# Designing a minibinder for a clostridial ArsR family regulator

The target, an ArsR family transcriptional regulator from Clostridia, or possibly one domain of it: MDKKELIAKYKERPITGGVFRITNTKNGKYLLGSGIDMKGSKNLFDFSVSTNSCFHLKLKKDWDLYGAKAFEFDVLDEIEKEPDQETKSFAEDLKILEQMWRERLGGDEY

The 66-residue starting binder: HISKKELIRSTKEFVEVLEEEGKPHNKRMALKFIRMFENAPDEVVEKYFSLDDVLTQIANADPNDQ

Computed backbone of the complex, before any changes:
Amino acid sequence: MDKKELIAKYKERPITGGVFRITNTKNGKYLLGSGIDMKGSKNLFDFSVSTNSCFHLKLKKDWDLYGAKAFEFDVLDEIEKEPDQETKSFAEDLKILEQMWRERLGGDEY
Amino acid sequence: HISKKELIRSTKEFVEVLEEEGKPHNKRMALKFIRMFENAPDEVVEKYFSLDDVLTQIANADPNDQ
């Protein structure tokens, strides 16, 4: 398999992007994010908790104060990427979706 | 199941492919994964990452992600 075909093989795999929320259960504050691969985003969050490596710079102060176990990850919305959509365009769609959720939720955002 | 050593080795091989194909943003993402793996215990890396999923994320890295 040539190198161009190898990259295309992985780029063509089905992915589901979405909007996630990380909630500090001690104070109710939350961080919104979007990711082109929600399975990857969840795995990265769980990895961060397991290694006690702060998931996001905005959380750093409270991560140090309350610990990694204070934080919970949940998926607010998901979109399957179309096979012929460029990653840049998909990421832009997800940023729009993230902002719509931000407006719905309100409250104490990091 | 893939060992951390094999995951790192295979991801490094993919970096070379990305270099030859002129994909510097994707290469940067691959290097971030390698650093993350090198700095974590084998069992944690092996629990949360598979080669196919990692390479899928690398190949789909957003060129405008800041």
């Amino acid at each position: 398999m040539d190198k161009k075909e190898l990259i295309a093989k992985y780029k063509e795999r089905p992915i589901t992007g979405g909007v996630f929320r990380i909630t500090n259960t001690k104070n109710g504050k939350y961080l919104l994010g979007s990711g082109i691969d929600m399975k990857g985003s969840k795995n990265l969050f769980d990895f961060s908790v397991s290694t006690n490596s702060c998931f996001h710079l905005k959380l750093k102060k409270d991560w140090d104060l309350y610990g990694a176990k204070a934080f919970e990850f949940d998926v607010l919305d998901e979109i399957e990427k179309e096979p012929d959509q460029e990653t840049k365009s998909f990421a832009e769609d997800l940023k729009i979706l993230e902002q719509m959720w931000r407006e719905r939720l309100g409250g104490d955002e990091y | 199941h893939i060992s951390k050593k094999e995951l790192i080795r295979s991801t490094k091989e993919f970096v070379e492919v990305l270099e030859e194909e002129g994909k510097p943003h994707n290469k940067r993402m691959a290097l971030k994964f390698i650093r993350m793996f090198e700095n974590a215990p084998d069992e944690v890396v092996e629990k949360y990452f598979s080669l196919d999923d990692v390479l899928t994320q690398i190949a789909n890295a957003d060129p405008n992600d800041q």

Binder helix 1 lies against the target's Lys3, Leu6 and Ile7. Helices 2 and 3 and nearby loops cover the target's Leu44 and Phe47, while helix 4 runs past its Tyr10, Arg13 and Lys39.

All structures and binding effects here come from computation, not measurement. Every change is to the binder, and each mutant is built from and compared with the template, the best design so far.

## Around the target's Tyr10 and Phe47

Would you expect Phe14 to Tyr, Met36 to Asn, Ala40 to Met and Asp52 to Glu to loosen the binder's hold? Yes, the predicted hold loosens greatly, and no reliable pose emerges. In the template, Phe14 and Met36 cover separate hydrophobic patches, Ala40 touches the target's Phe47, and Asp52 hydrogen-bonds to its Tyr10 and Arg13. Added polarity or length could disturb any of these.

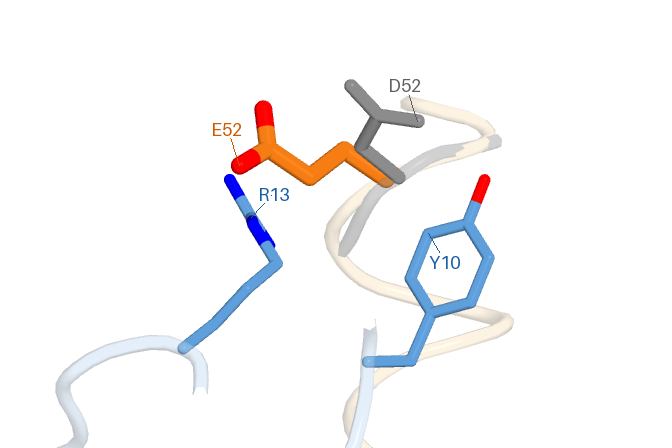
Asp52 to Glu near the target's Tyr10 and Arg13, with the old side chain gray, the new one orange and target residues blue. These views use one predicted model apiece and draw its polar contacts as dashes; some don't hold up in repeat predictions, and the text doesn't count them.

What's the binding outcome of Val44 to His, Tyr48 to His, Phe49 to Val and Asn60 to Ser? A large predicted reduction, with no dependable placement. The original residues at 44, 48 and 49 surround the target's Phe47, and Asn60 touches its Lys11 and Ile15. Smaller or more polar replacements probably cover that ring poorly.

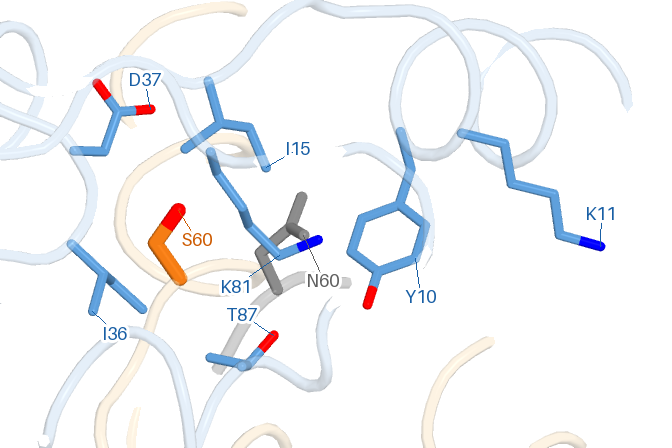
Asn60 to Ser, with target residues including Lys11 and Ile15.

## Along helices 1 and 4

Should you worry that Leu18 to Tyr, Pro41 to Arg and Leu55 to Met might wreck binding? No, they should enhance it greatly, and this mutant becomes the template. Positions 18 and 55 keep their target partners, Ile7 and Tyr10, while loop position 41 still has no lasting contact. Glu13 replaces Glu20 in the salt bridge to the target's Lys3, and Phe14 trades the target's Tyr10 for Lys3. Helix 1 may sit better, but no single change can be credited.

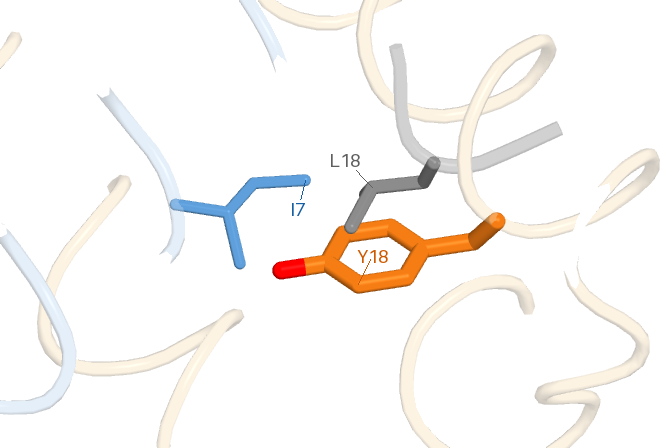
Leu18 to Tyr beside the target's Ile7.

What's the predicted effect of Phe14 to His, Glu21 to Asp and Phe49 to Tyr? Negative, and strongly so. All three positions lose steady contact: 14 with the target's Lys3, Leu6 and Ile7, 21 with its Lys4, and 49 with its Phe47. Histidine is less hydrophobic, and aspartate may be too short for the Lys4 salt bridge.

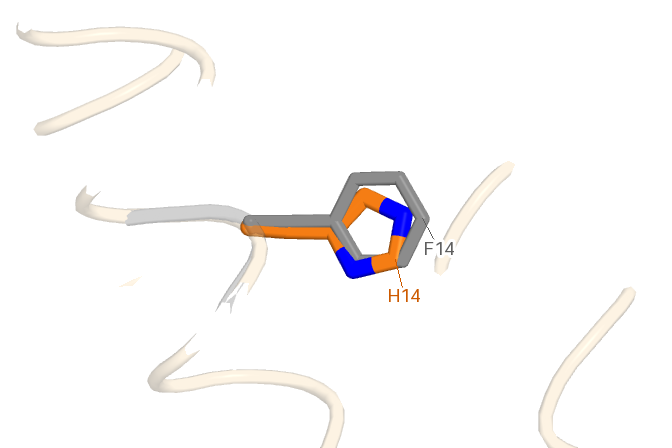
Phe14 to His, with no target residue close enough to draw.

Does Ala59 to Asp raise binding? It doesn't; it lowers predicted binding. Alanine in helix 4 nestles against the target's Tyr10 and Lys11, while aspartate keeps neither contact. This snug spot probably suits a small nonpolar group better than a carboxylate, despite the nearby lysine.

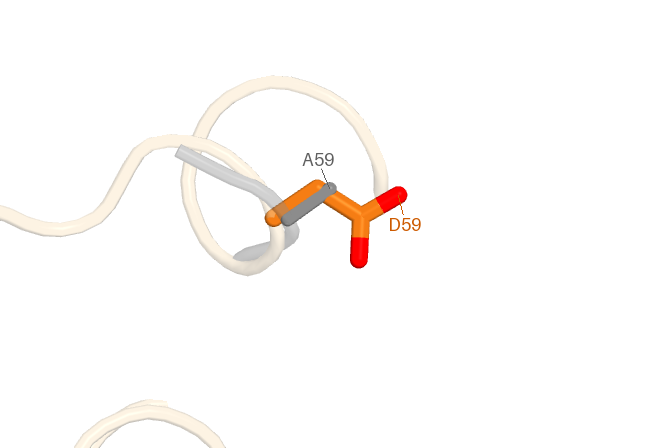
Ala59 to Asp, with no target residue within drawing range.

Would you expect Asp53 to Glu, Met55 to Ile and Ala61 to Thr to loosen the hold? Yes, it loosens in the model. Asp53 bridges the target's Arg13 and Lys39, whereas glutamate keeps Lys39 but exchanges Arg13 for Gly40 and Asn43. Ile55 adds the target's Leu6, and position 61 loses marginal contacts. Asp52 also loses its bond to the target's Arg13, so poorer anchoring there may outweigh the additions.

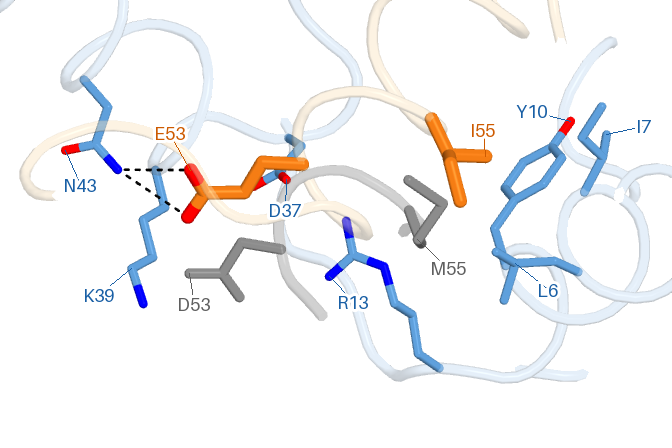
Asp53 to Glu and Met55 to Ile, with target residues including Leu6, Tyr10, Arg13 and Lys39.

What's the binding outcome of Glu13 to Asp, Phe49 to Tyr, Asn60 to Asp and Asn64 to Tyr? A large computed reduction. Tyr49 still meets the target's Phe47, but Asp13 loses its salt bridge to Lys3, and Tyr64 finds no steady partner. Asp60 moves from the target's Ile15 to Gly35 and Ile36, while Asp52 and Asp53 release Arg13, suggesting that helix 4 shifts.

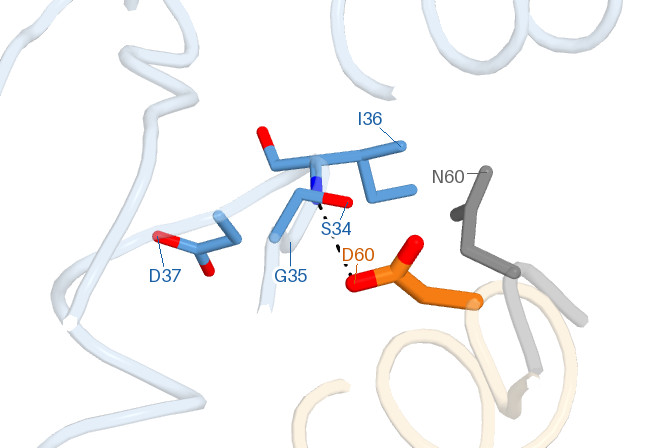
Asn60 to Asp near the target's Gly35, Ile36 and Asp37.

Should you worry about Tyr18 to Phe, Phe49 to Val, Asp52 to Leu and Gln57 to His? Yes, binding is predicted to worsen greatly, leaving no trustworthy pose. The old residues meet the target's Ile7, Phe47, Tyr10 and Asp37, respectively. Leucine cannot reproduce the side-chain hydrogen bonding of Asp52, and valine offers less surface than Phe49, though neither is tested alone.

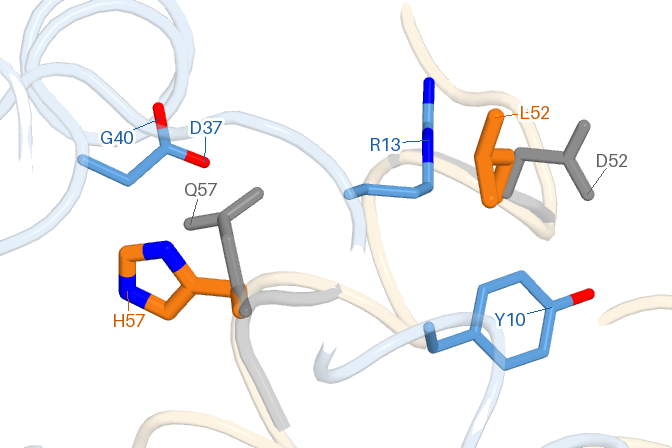
Gln57 to His and Asp52 to Leu, with the target's Tyr10, Arg13, Asp37 and Gly40.

What's the predicted effect of Phe14 to Leu? Negative. Phenylalanine spans the target's Lys3, Leu6 and Ile7, but leucine reaches only Ile7. Hydrophobic character alone seems insufficient, and the ring's breadth probably matters too.

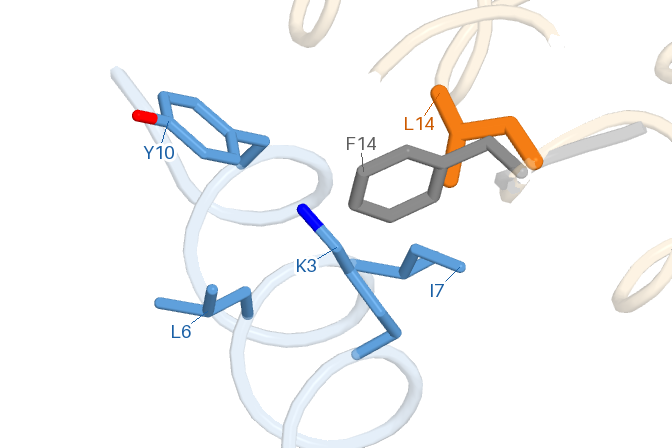
Phe14 to Leu, with the target's Lys3, Leu6, Ile7 and Tyr10.

## Helix 3 and its neighbors

Do Tyr48 to Pro, Ala59 to Val, Asn60 to Phe and Ala61 to Leu raise binding? They don't; predicted binding falls steeply, and the placement is uncertain. Tyr48 lies across the target's Asp46, Phe47 and Ser50, with a backbone hydrogen bond to Asn43. Proline removes the ring and may distort helix 3, while the other changes could crowd the target's Tyr10, Ile15 and Ile36.

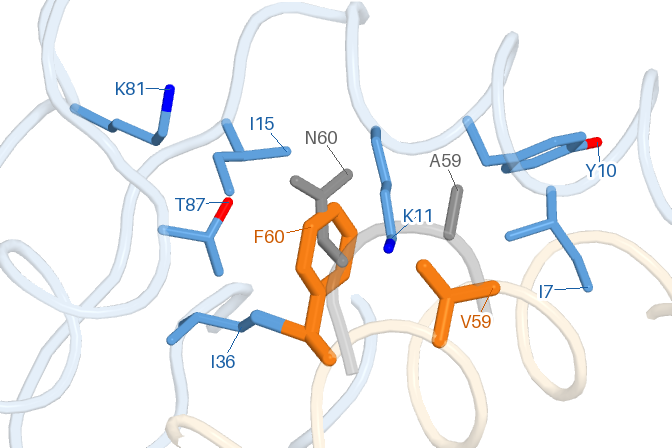
Asn60 to Phe and Ala59 to Val, with target residues including Tyr10, Lys11 and Ile15.

Would you expect Tyr48 to Pro, Met55 to Leu and Asp62 to Thr to loosen the hold? Yes, the modelled hold loosens greatly, again without a credible pose. Met55 and Asp62 ordinarily touch the target's Tyr10 and Ala91. Proline is the likeliest culprit, since it recurs here and the starting design accommodates Leu55.

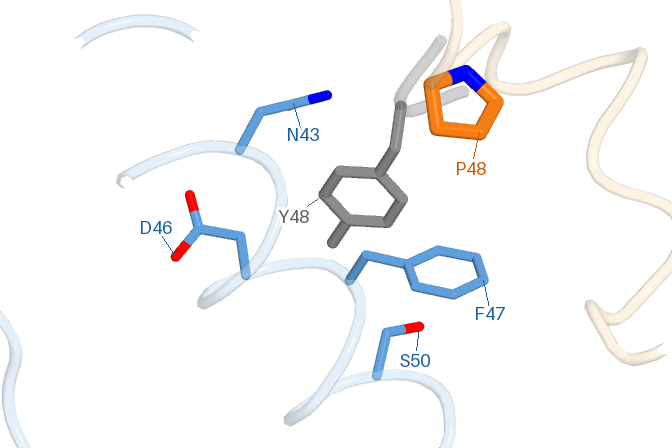
Tyr48 to Pro beside the target's Asn43, Asp46, Phe47 and Ser50.

What's the binding outcome of Phe14 to Leu, Met36 to Tyr, Thr56 to Ala and Ala59 to Leu? A large predicted reduction. Tyr36 retains the target's Leu44 and Phe47, but Leu14 again reaches only Ile7. Ala56 gives up the hydrogen bond to the target's Arg13 and touches Asp37 instead, and Leu59 keeps Tyr10 but loses Lys11. These losses probably add up.

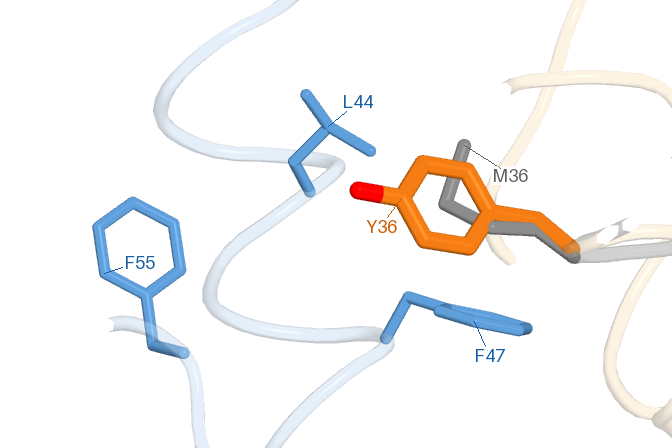
Met36 to Tyr, with the target's Leu44, Phe47 and Phe55.

Should you worry that Val44 to Ala might wreck binding? No, it should enhance it, and Ala44 enters the template. Alanine still touches the target's Phe47, and the binder's Val45 now joins it. Trimming the branched side chain may let helix 3 settle closer around the ring.

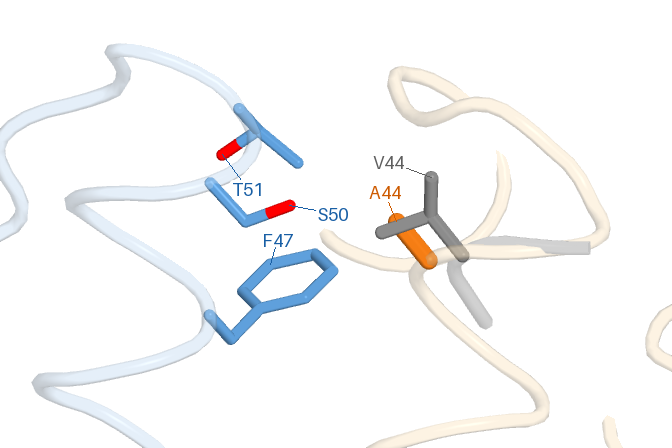
Val44 to Ala near the target's Phe47, Ser50 and Thr51.

What's the predicted effect of Asp42 to Ala? Negative. Neither residue has a steady target partner, so contacts don't explain the loss. Aspartate may stabilize the start of helix 3, as acidic residues often do.

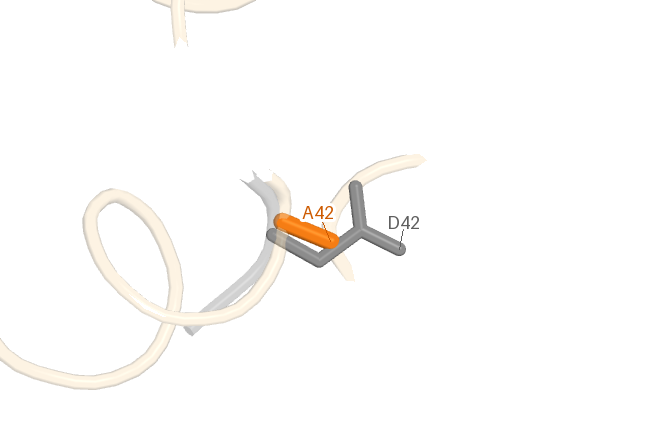
Asp42 to Ala, with no target residue near enough to show.

## Helix 1 and the surrounding framework

Do Glu13 to Asp, Phe14 to Tyr and Met55 to Thr raise binding? They don't; they sharply lower predicted binding. Positions 13 and 14 release the target's Lys3, position 14 also loses Leu6 and Ile7, and position 55 leaves Tyr10. A shorter acid and added hydroxyls seem ill-suited to this lysine and its hydrophobic neighbors.

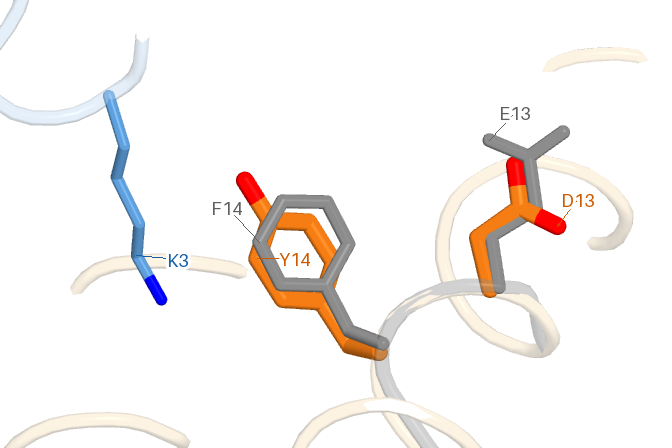
Phe14 to Tyr and Glu13 to Asp, with the target's Lys3.

Would you expect Thr11 to Ile to loosen the hold? Yes, it is predicted to loosen greatly, although neither side chain steadily touches the target. Elsewhere, Phe49 gains the target's Leu44 and Met36 loses its Phe55, which hardly explains the drop. Helix 1 may fit differently within the binder.

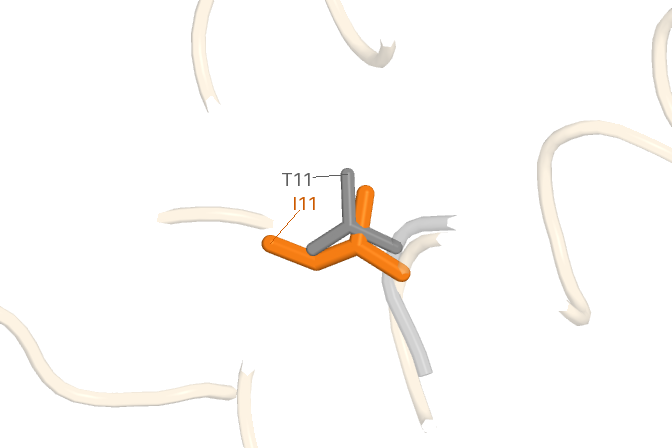
Thr11 to Ile, with no target residue close enough to appear.

What's the binding outcome of Met29 to Leu, Ala30 to Gly, Gln57 to Met and Asp62 to Asn? A predicted improvement, and all four are carried forward. Positions 29 and 30 in helix 2 stay off the interface. Met57 rests against the target's Asp37 and Gly40, which glutamine only grazes, and Asn62 adds the target's Ile36 to its Ala91 contact. Phe14 also regains the target's Tyr10, and Phe49 its Leu44. Fuller packing may explain the gain, but no change is isolated.

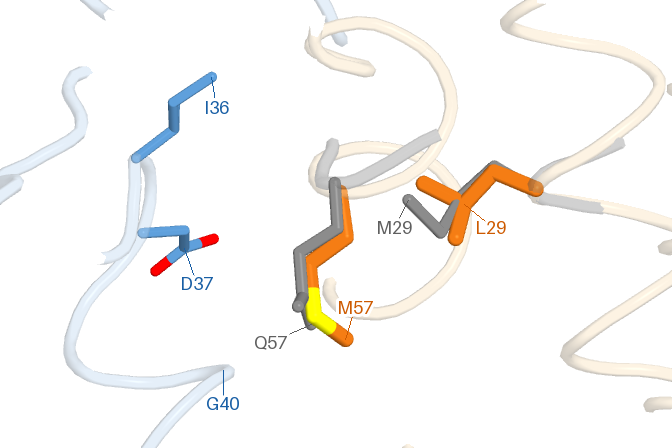
Gln57 to Met and Met29 to Leu, with the target's Ile36, Asp37 and Gly40.

Should you worry about Phe14 to Val, Ala44 to Leu, Val45 to Trp and Tyr48 to Asn? Yes, binding is predicted to worsen drastically, with no convincing pose. Two broad aromatic contacts are replaced, at 14 and 48, and the added bulk at 44 and 45 probably crowds the target's Phe47.

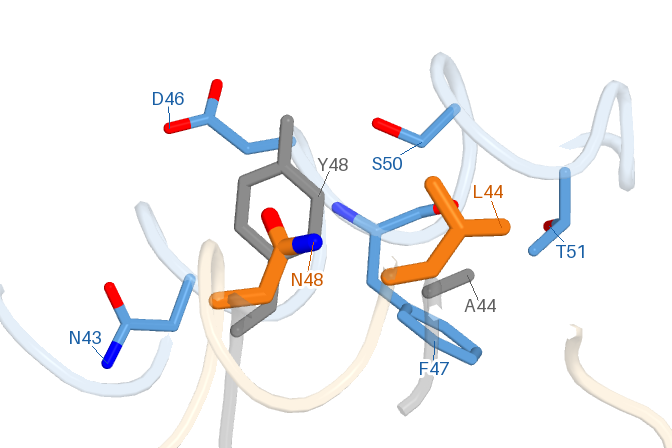
Tyr48 to Asn and Ala44 to Leu, with target residues including Asn43, Phe47 and Ser50.

What's the predicted effect of Met55 to Leu? Neutral, so the template keeps methionine. Both side chains lie against the target's Tyr10. Glu13 and Phe14 release the target's Lys3, but Glu20 takes over the salt bridge, perhaps compensating.

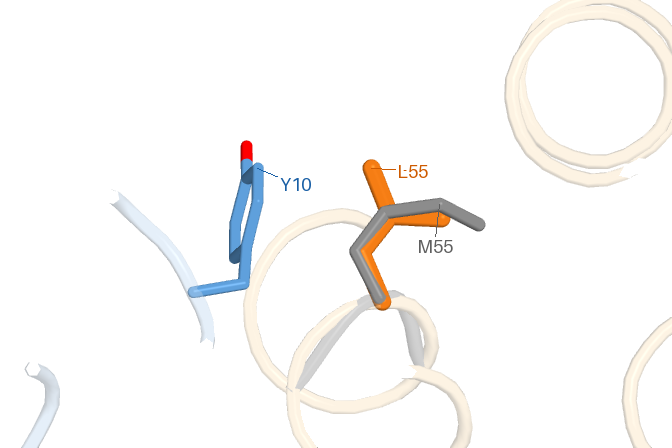
Met55 to Leu beside the target's Tyr10.

## What the target wants

The best design carries Tyr18, Leu29, Gly30, Arg41, Ala44, Met55, Met57 and Asn62. It has a confidently modelled interface and is predicted to bind far better than the start.

Its sequence: HISKKELIRSTKEFVEVYEEEGKPHNKRLGLKFIRMFENARDEAVEKYFSLDDVMTMIANANPNDQ

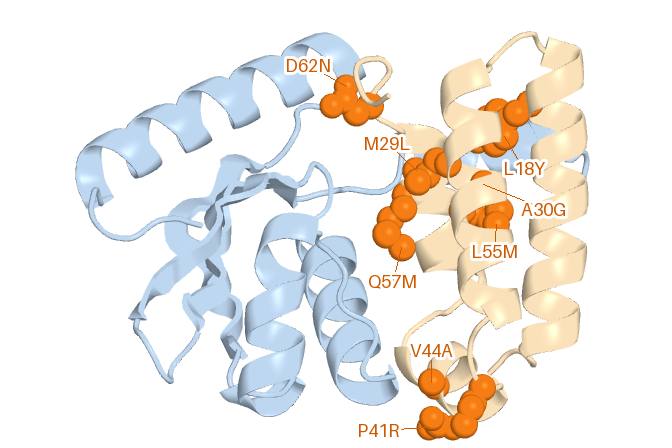
The final complex, with the target pale blue, the binder pale orange and side chains that differ from the start as orange spheres.

The predictions favor Phe14 and Tyr18 against the target's Ile7 patch, with glutamates at 13 and 21 reaching its Lys3 and Lys4. Around the target's Phe47, they favor a small Ala44 alongside Met36, Val45 and the rings of Tyr48 and Phe49. Helix 4 does best with Asp52, Asp53 and Thr56 engaging the target's Arg13, methionine or leucine at 55 and alanine at 59 against its Tyr10, and possibly methionine at 57. Many of these preferences rest on combined changes.

Single changes argue most directly against shrinking Phe14, putting an acid at 59, or assuming that Thr11 and Asp42 are free to vary because they lie off the interface. Combined changes also suggest avoiding proline at 48, shorter acids on helix 1 and any loss of the bonds to the target's Arg13.